Fitting a helical minibinder to a bacterial cupin

The surface that the binder covers on this bacterial cupin type-2 domain-containing protein has two parts. One is a loop near the N-terminus that presents a proline, a methionine and several polar groups. The other is a set of β-strands where small and aliphatic side chains lie near a cluster of histidines. The binder has 83 residues in three helices. All structures and verdicts on binding here come from computation, with no experiment behind them.

Target sequence: MKIVKIDDKKAVEMSDPLFTGGKVHLQSLVGKDDTDQVGAAMVNFSAGARCKLHTHDYPQVLYVTRGKGVVATEKERHEVTPGTLIFIPAKEPHWHGATGKEAFSHLSVIRPGVMQIVE

Starting binder: SEEERERELREVRAKLDELYRLLSTLERYLAEAKKEGDEEAVEKYSRQVKETFEEIFLYSARKAELNDGVSIEEYADLLAMAQ

Predicted starting complex, target first:
């Protein structure tokens, strides 16, 4: 059994082309050293930061913990706030991130797999 | 040493800036090639975009290692979770 306090985890700045509009920092909660069957991290978008439209071959659960953000597919766009859970099926093109005026954080839970940026 | 770390960090940041400028140029060329239906140019620029993504990943992981002590494997794991 592993118990993690999020405030104890170092935030790692991400510099990948997946992200645009601002800085994104991640805190690893459940990683490959724990299991290869599930991953969990806290994702912290600064104001204006978002990921680009992308797909991945694994499903993803997001749970909003701080601020207001956007989650979108090619057909839908939703503003989301703390207490909101979002399920993203494998292979569904989507993006998410902060709005221009406020930071946005969410828990991410995945089954590890392969990702592709759609642009 | 701390001086060596800071110097390498400056070099990695500069390289990332160059790679992001290159990526922006290649993406523009790729979009134009697609609009014109130039299949040979689409293949060429798609390959160059992919190679540029791979370089950005490597330098981004090195940046995270220098700043935060994160291995390339940990960085890749975090990237997968950030989506």
């Amino acid at each position: 059994m592993k118990i993690v306090k999020i405030d104890d985890k170092k935030a790692v700045e991400m510099s990948d082309p997946l992200f645009t509009g601002g800085k994104v920092h991640l805190q690893s909660l459940v990683g490959k050293d724990d299991t290869d069957q599930v991953g969990a991290a806290m994702v912290n978008f600064s104001a204006g930061a978002r990921c680009k439209l992308h797909t991945h071959d694994y499903p993803q659960v997001l749970y909003v913990t701080r601020g207001k953000g956007v989650v979108a597919t090619e057909k839908e766009r939703h503003e989301v706030t703390p207490g909101t859970l979002i399920f993203i099926p494998a292979k569904e093109p989507h993006w998410h991130g902060a709005t221009g005026k406020e930071a946005f954080s969410h828990l991410s839970v995945i089954r590890p797999g392969v990702m592709q940026i759609v642009e | 040493s701390e001086e060596e770390r800071e110097r390498e960090l400056r070099e990695v940041r500069a390289k990332l800036d160059e790679l992001y400028r290159l990526l922006s140029t290649l993406e523009r060329y790729l979009a134009e090639a697609k609009k014109e239906g130039d299949e040979e140019a689409v293949e060429k620029y798609s390959r160059q975009v992919k190679e540029t993504f791979e370089e950005i990943f490597l330098y981004s992981a090195r940046k995270a290692e220098l700043n935060d002590g994160v291995s390339i494997e940990e960085y890749a794991d975090l990237l997968a979770m950030a989506q």

Binder helices 1 and 2 lie mainly against the target loop from Lys10 to Phe19, while helix 3 reaches from that loop onto the strands. Each step alters the best design so far, called the template, which at first is the starting binder.

The first step is E27Q/L79F. Binder Glu27, in helix 1, sits near the like-charged target Glu119, and Leu79, in helix 3, rests against target Met14, Asp16 and Phe19. The pair is predicted to diminish binding. Gln27 has no lasting partner, Phe79 loses Phe19, and the backbone of binder Met81 loses its hydrogen bond to target Gln60. The rigid ring may fit less well than leucine, but either change could be responsible.

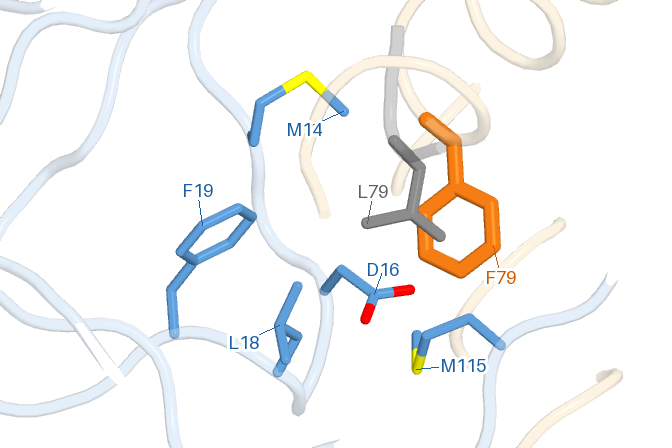
L79F beside target Met14, Asp16 and Phe19, with the old side chain in gray, the new one in orange and target residues in blue. Throughout, dashed lines are the polar contacts of just the one model drawn; the text counts only contacts that most of the models share.

A64Y enlarges a helix 2 alanine that only grazes target Val12. The variant scores below the template. It cannot be placed reliably on the target, so its contacts are unknown; a lack of room for the ring is one possible cause.

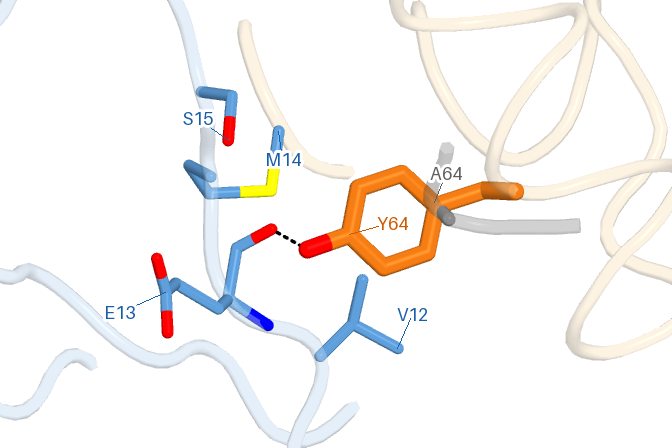
A64Y with target Val12, Glu13, Met14 and Ser15.

Also in helix 2, I56Y replaces an isoleucine lying against target Pro17. Predicted binding is essentially unchanged, and the template stands. The tyrosine reaches target Asp16 as well as Pro17, but binder Tyr20 loses touch with Pro17 and with the target Ser15 backbone. The two rings may compete for one patch.

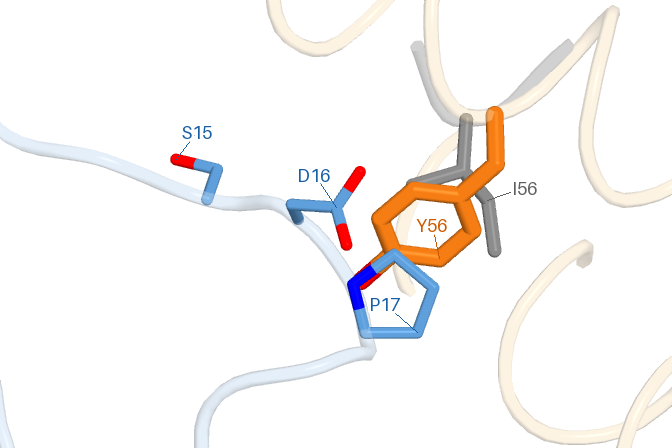
I56Y near target Ser15, Asp16 and Pro17.

A82L extends an alanine at the end of helix 3 that touches target Phe19 and Leu26. It scores about level with the template and is not kept. Leucine adds target Leu18, but binder Leu79 leaves Phe19 and the helix loses backbone hydrogen bonds to target Tyr58 and Gln60. Together with new polar contacts from binder Asp68 and Asp77, the gains and losses appear to cancel.

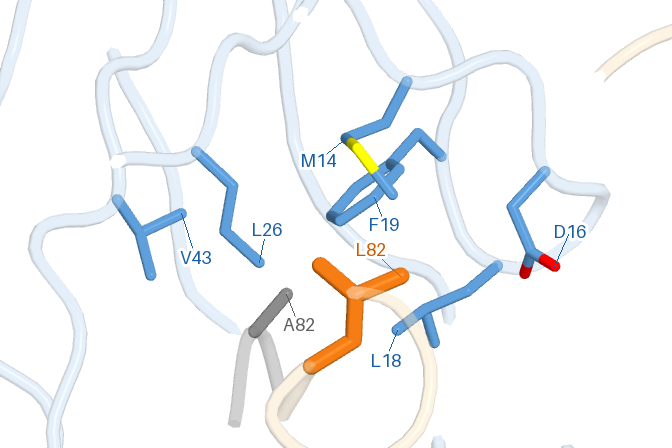
A82L among target Leu18, Phe19, Leu26 and Val43.

L79P/M81G alters helix 3, where Leu79 meets target Met14, Asp16 and Phe19, and Met81 lies over target Gly39, Ala40, Ala41 and Ile110 with its backbone bonded to Gln60 and Ser108. This step is predicted to destabilize the complex. The binder shifts: Pro79 now meets target Ser28 and Gly39, and Gly81 offers only a backbone hydrogen bond to target Tyr58. Proline and glycine both disfavor helices, and much nonpolar surface is gone, so either change may contribute.

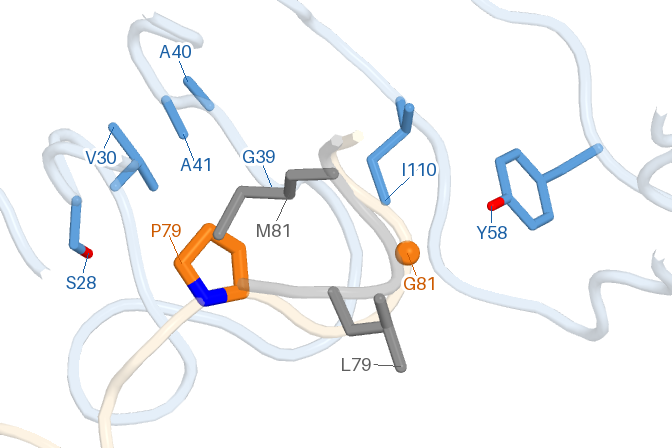
L79P/M81G with target Ser28, Gly39, Ala41, Tyr58 and Ile110.

Y20H/S60V concerns two hydroxyl groups. Binder Tyr20, in helix 1, hydrogen-bonds to the backbone of target Ser15 and Asp16 and leans on Pro17; binder Ser60, in helix 2, touches Ser15 and bonds to its backbone. Predicted binding stays much the same, as does the template. His20 retains Pro17 and Val60 contacts Ser15 and Asp16, with the hydrogen bonds gone. Those bonds may be worth little, or the valine may make up for them.

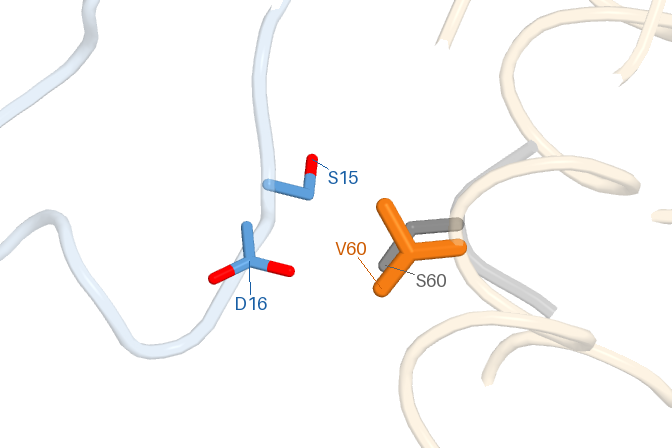
S60V next to target Ser15 and Asp16.

Next comes D68Q/Y75Q. Asp68, closing helix 2, touches target Val12 and forms a salt bridge with Lys10, while Tyr75, in helix 3, covers target Met14 and bonds to the Ser15 backbone. Predicted binding is greatly reduced. No dependable arrangement of the complex emerges, which suggests that the charge pair, the aromatic ring or both help to seat the binder.

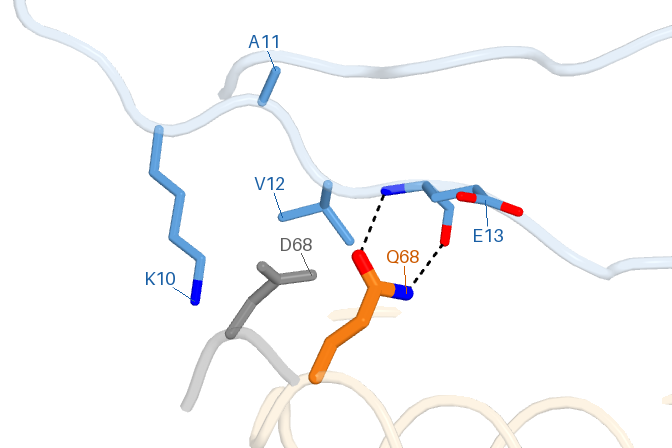
D68Q alongside target Lys10, Ala11, Val12 and Glu13.

F53M/L78N exchanges Phe53 of helix 2, which spans target Pro17 and Ile117, and Leu78 of helix 3, which nestles among target Val12, Met14, Leu26 and Ser28. The variant scores close to the template and is set aside. Met53 keeps only Pro17, and Asn78 only Met14 and Leu26. The contacts do not explain why these losses cost so little.

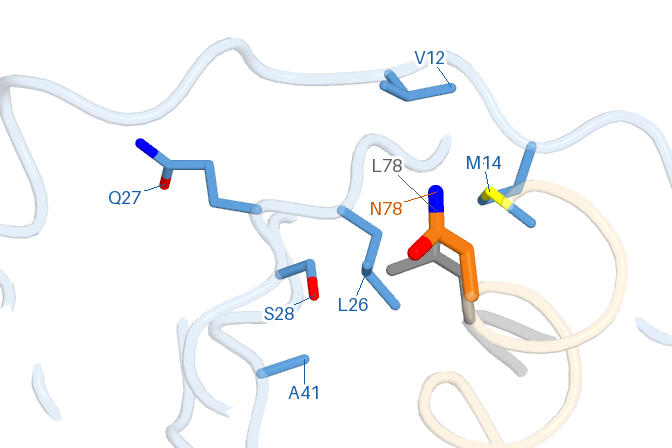
L78N with target Val12, Met14, Leu26 and Ser28.

D77T removes a helix 3 carboxylate that lies against target Lys32 and hydrogen-bonds to its backbone. Predicted binding hardly moves, so Asp77 stays. Threonine merely brushes Lys32, implying that the original contact contributes little.

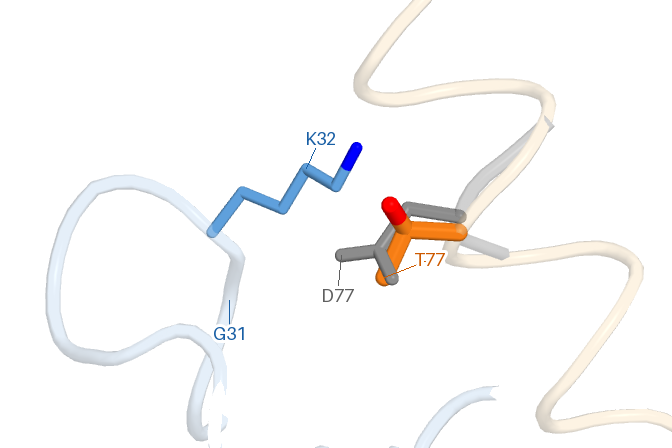
D77T beside target Gly31 and Lys32.

L78V shortens the leucine that contacts target Val12, Met14, Leu26 and Ser28. The change is predicted to be roughly neutral and is not adopted. Valine holds Leu26 and Ser28, while binder Tyr75 picks up Val12, so a neighbor may cover part of the vacated surface.

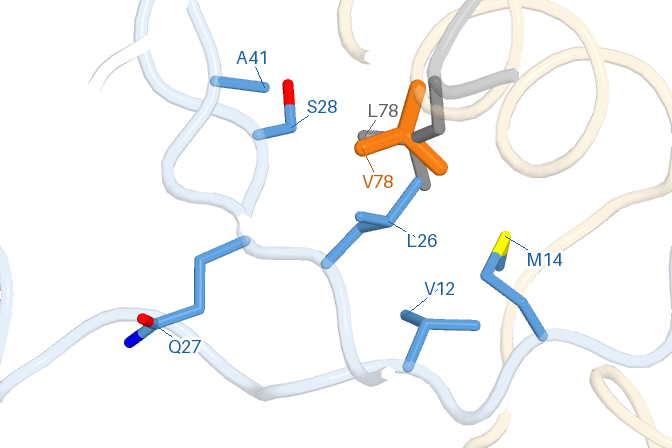
L78V among target Val12, Met14, Leu26 and Ser28.

A64S adds a hydroxyl to the alanine at the edge of target Val12. It scores on a par with the template, which keeps alanine. Serine makes the same marginal contact. Set beside A64Y, this suggests that size matters more than polarity here.

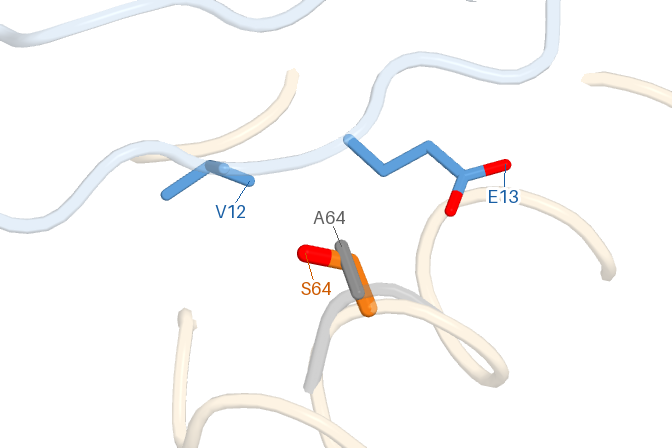
A64S near target Val12 and Glu13.

In F57Y, the hydroxyl goes onto a helix 2 ring that skims target Asp16. Predicted binding is about the same, and Phe57 remains. Tyrosine is no more engaged, and its hydroxyl probably faces water.

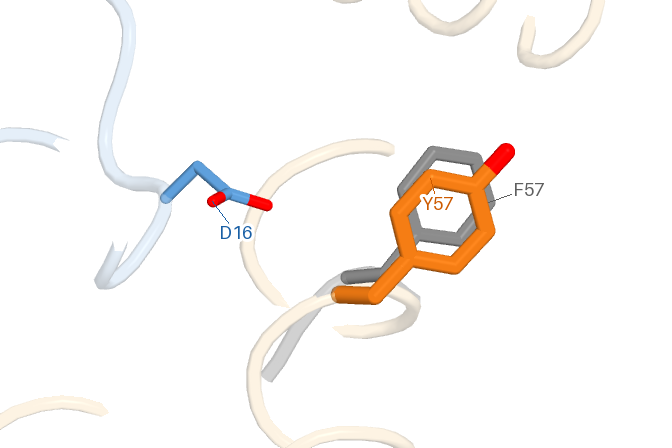
F57Y with target Asp16.

L23F enlarges a helix 1 leucine just within reach of target Pro17. The variant scores neither clearly above nor below the template and is dropped. The ring settles against Pro17, and binder Tyr75 gains a hydrogen bond to target Asp16. Why these additions bring no benefit is unclear.

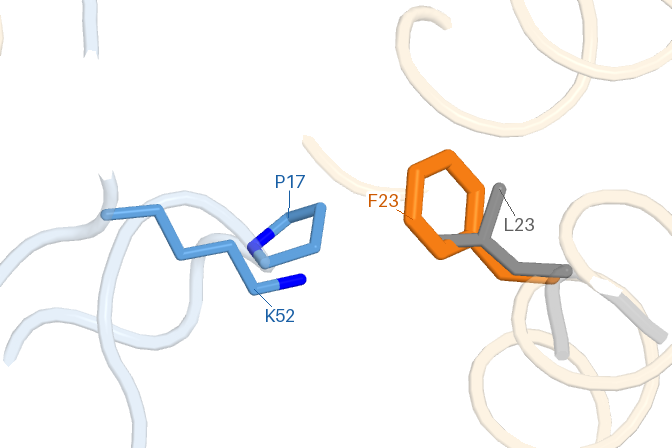
L23F with target Pro17 and Lys52.

Y20F takes away the hydroxyl that bonds to the backbone of target Ser15 and Asp16, leaving the ring that rests on Pro17. This is predicted to boost binding, and the variant becomes the template. Phe20 lies against Asp16 and Pro17. Elsewhere, binder Asp68 gains a backbone bond to target Lys10, while binder Met81 and Gln83 lose target Gln60 and His56, respectively. A hydroxyl must shed water to enter an interface, and here its bonds may not repay that cost. The smaller, polar histidine, tried only with S60V, would not offer the same nonpolar face.

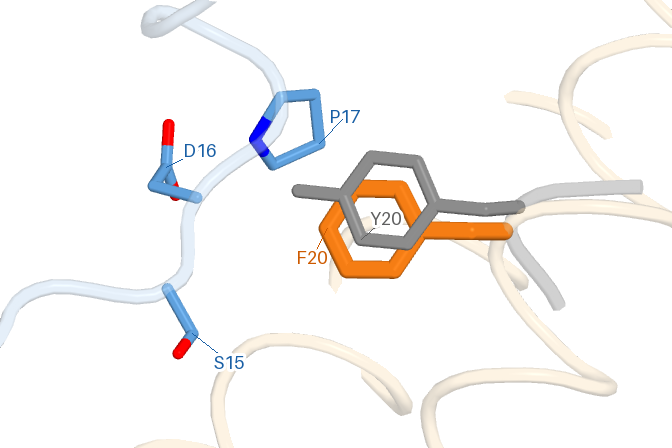
Y20F beside target Ser15, Asp16 and Pro17.

E74Q neutralizes a helix 3 glutamate close to target Asp33. Predicted binding is effectively unchanged from the new template, so Glu74 is retained. Gln74 scarcely meets Asp33; any repulsion between the acids is probably already screened by water.

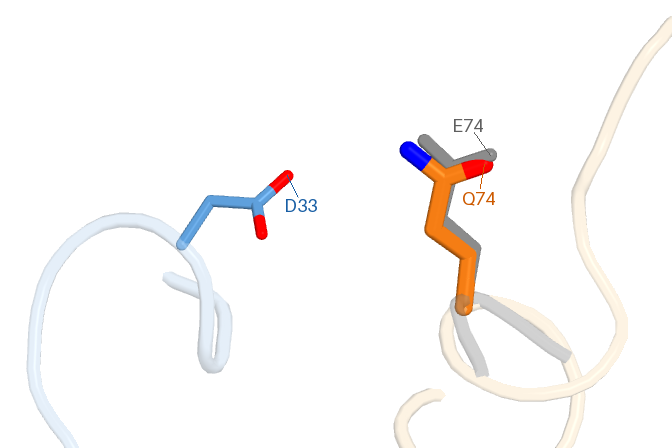
E74Q near target Asp33.

S60A trims the serine that touches target Ser15 and bonds to its backbone. The change is predicted to stabilize the complex and joins Y20F in the template. Alanine keeps the contact without the hydrogen bond. It favors helices more than serine or the β-branched valine does, and it has no hydroxyl to dehydrate; either property could explain the gain.

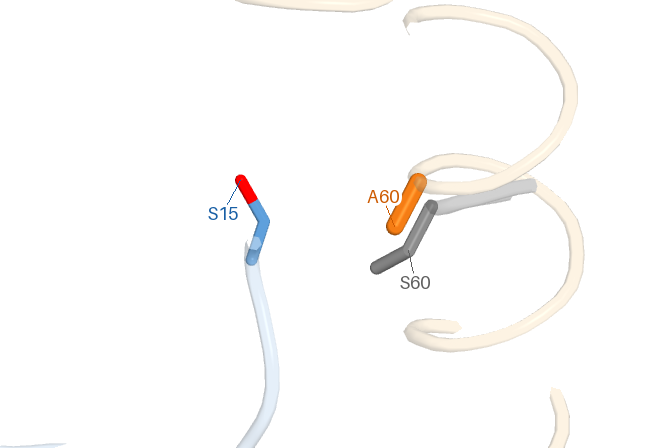
S60A next to target Ser15.

E27S shortens the helix 1 glutamate, which in this template lightly touches target Lys52. Predicted binding is reduced, and Glu27 stays. Serine makes no persistent contact. A lost attraction to the lysine is a plausible cause, and would also fit the earlier step containing E27Q.

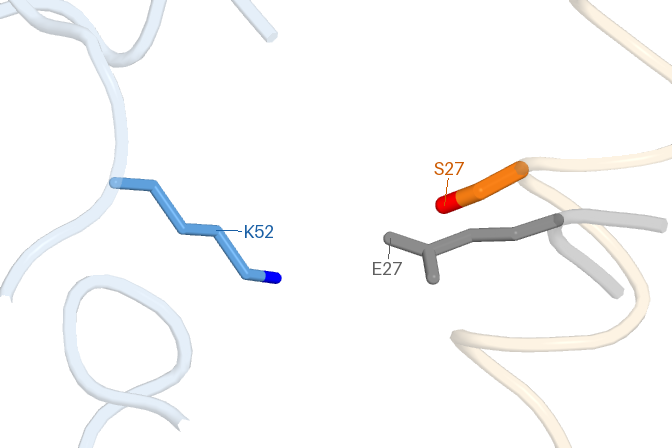
E27S with target Lys52.

A60K puts a long, charged side chain where alanine meets target Ser15. The variant scores far below the template. Its position on the target is too uncertain to read contacts from, but helix 2 probably runs too close to the loop to admit lysine, although serine, alanine and valine all fit.

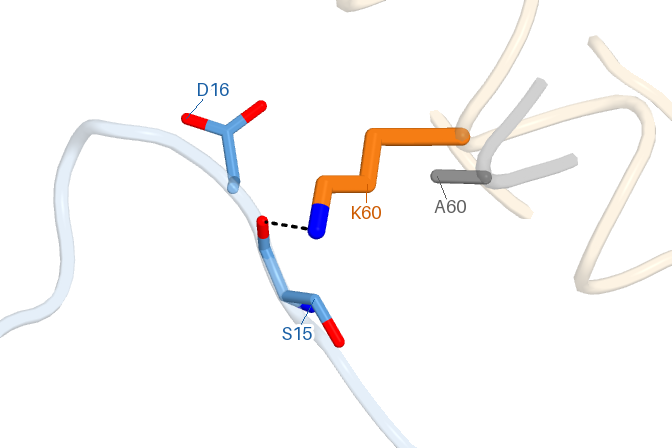
A60K beside target Ser15 and Asp16.

L78M/A80M places two methionines in helix 3. Leu78 contacts target Val12, Met14, Leu26 and Ser28, whereas Ala80 supplies only a backbone hydrogen bond to target Tyr58. Predicted binding is improved, and both changes are carried forward. Met78 keeps the leucine's partners. Met80 keeps the bond and spreads over target Tyr58, Ile110 and Pro112, though binder Ala82 loses target Phe19 and Leu26. The newly covered nonpolar patch is a likely source of the gain, but neither change is tested alone.

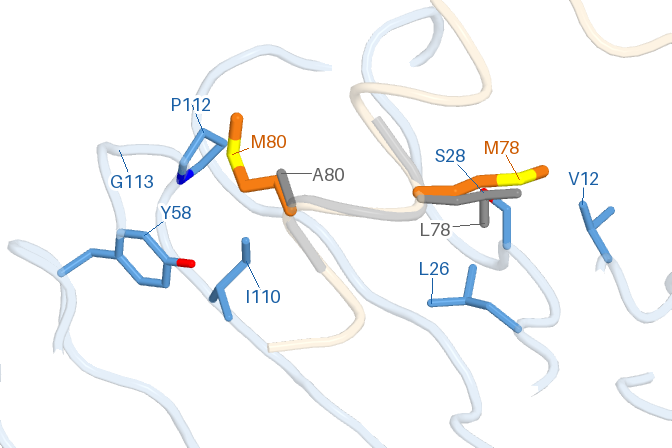
L78M/A80M with target Val12, Leu26, Ser28, Tyr58, Ile110 and Pro112.

The best design overall is Y20F/S60A/L78M/A80M, which scores far above the starting binder and has a confidently predicted interface.

Final binder: SEEERERELREVRAKLDELFRLLSTLERYLAEAKKEGDEEAVEKYSRQVKETFEEIFLYAARKAELNDGVSIEEYADMLMMAQ

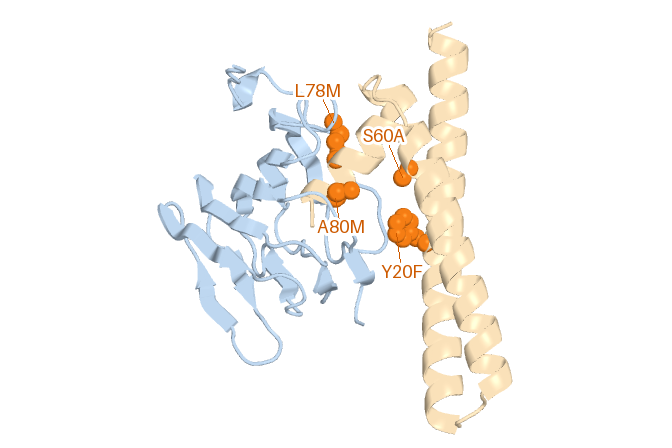
The whole final complex, with the target in pale blue, the binder in pale orange and the side chains that differ from the start as orange spheres.

On the loop side, the predictions favor nonpolar cover for target Pro17, given by binder Phe20 with Leu23, Phe53 and Ile56. They favor small residues at binder positions 60 and 64, especially alanine at 60, and an acid at 27, which forms a salt bridge with target Lys52 in the final model. Binder Asp68 and Tyr75 are best retained, since their separate roles are unresolved.

In helix 3, the predictions favor flexible hydrophobic side chains: Met78, Leu79, Met80 and Met81, with position 78 tolerating some variety. They disfavor bulky residues at 60 and 64, the paired glutamines at 68 and 75, and proline with glycine in helix 3. Extra bulk at binder positions 23, 56 or 82 adds contacts without improving predicted binding.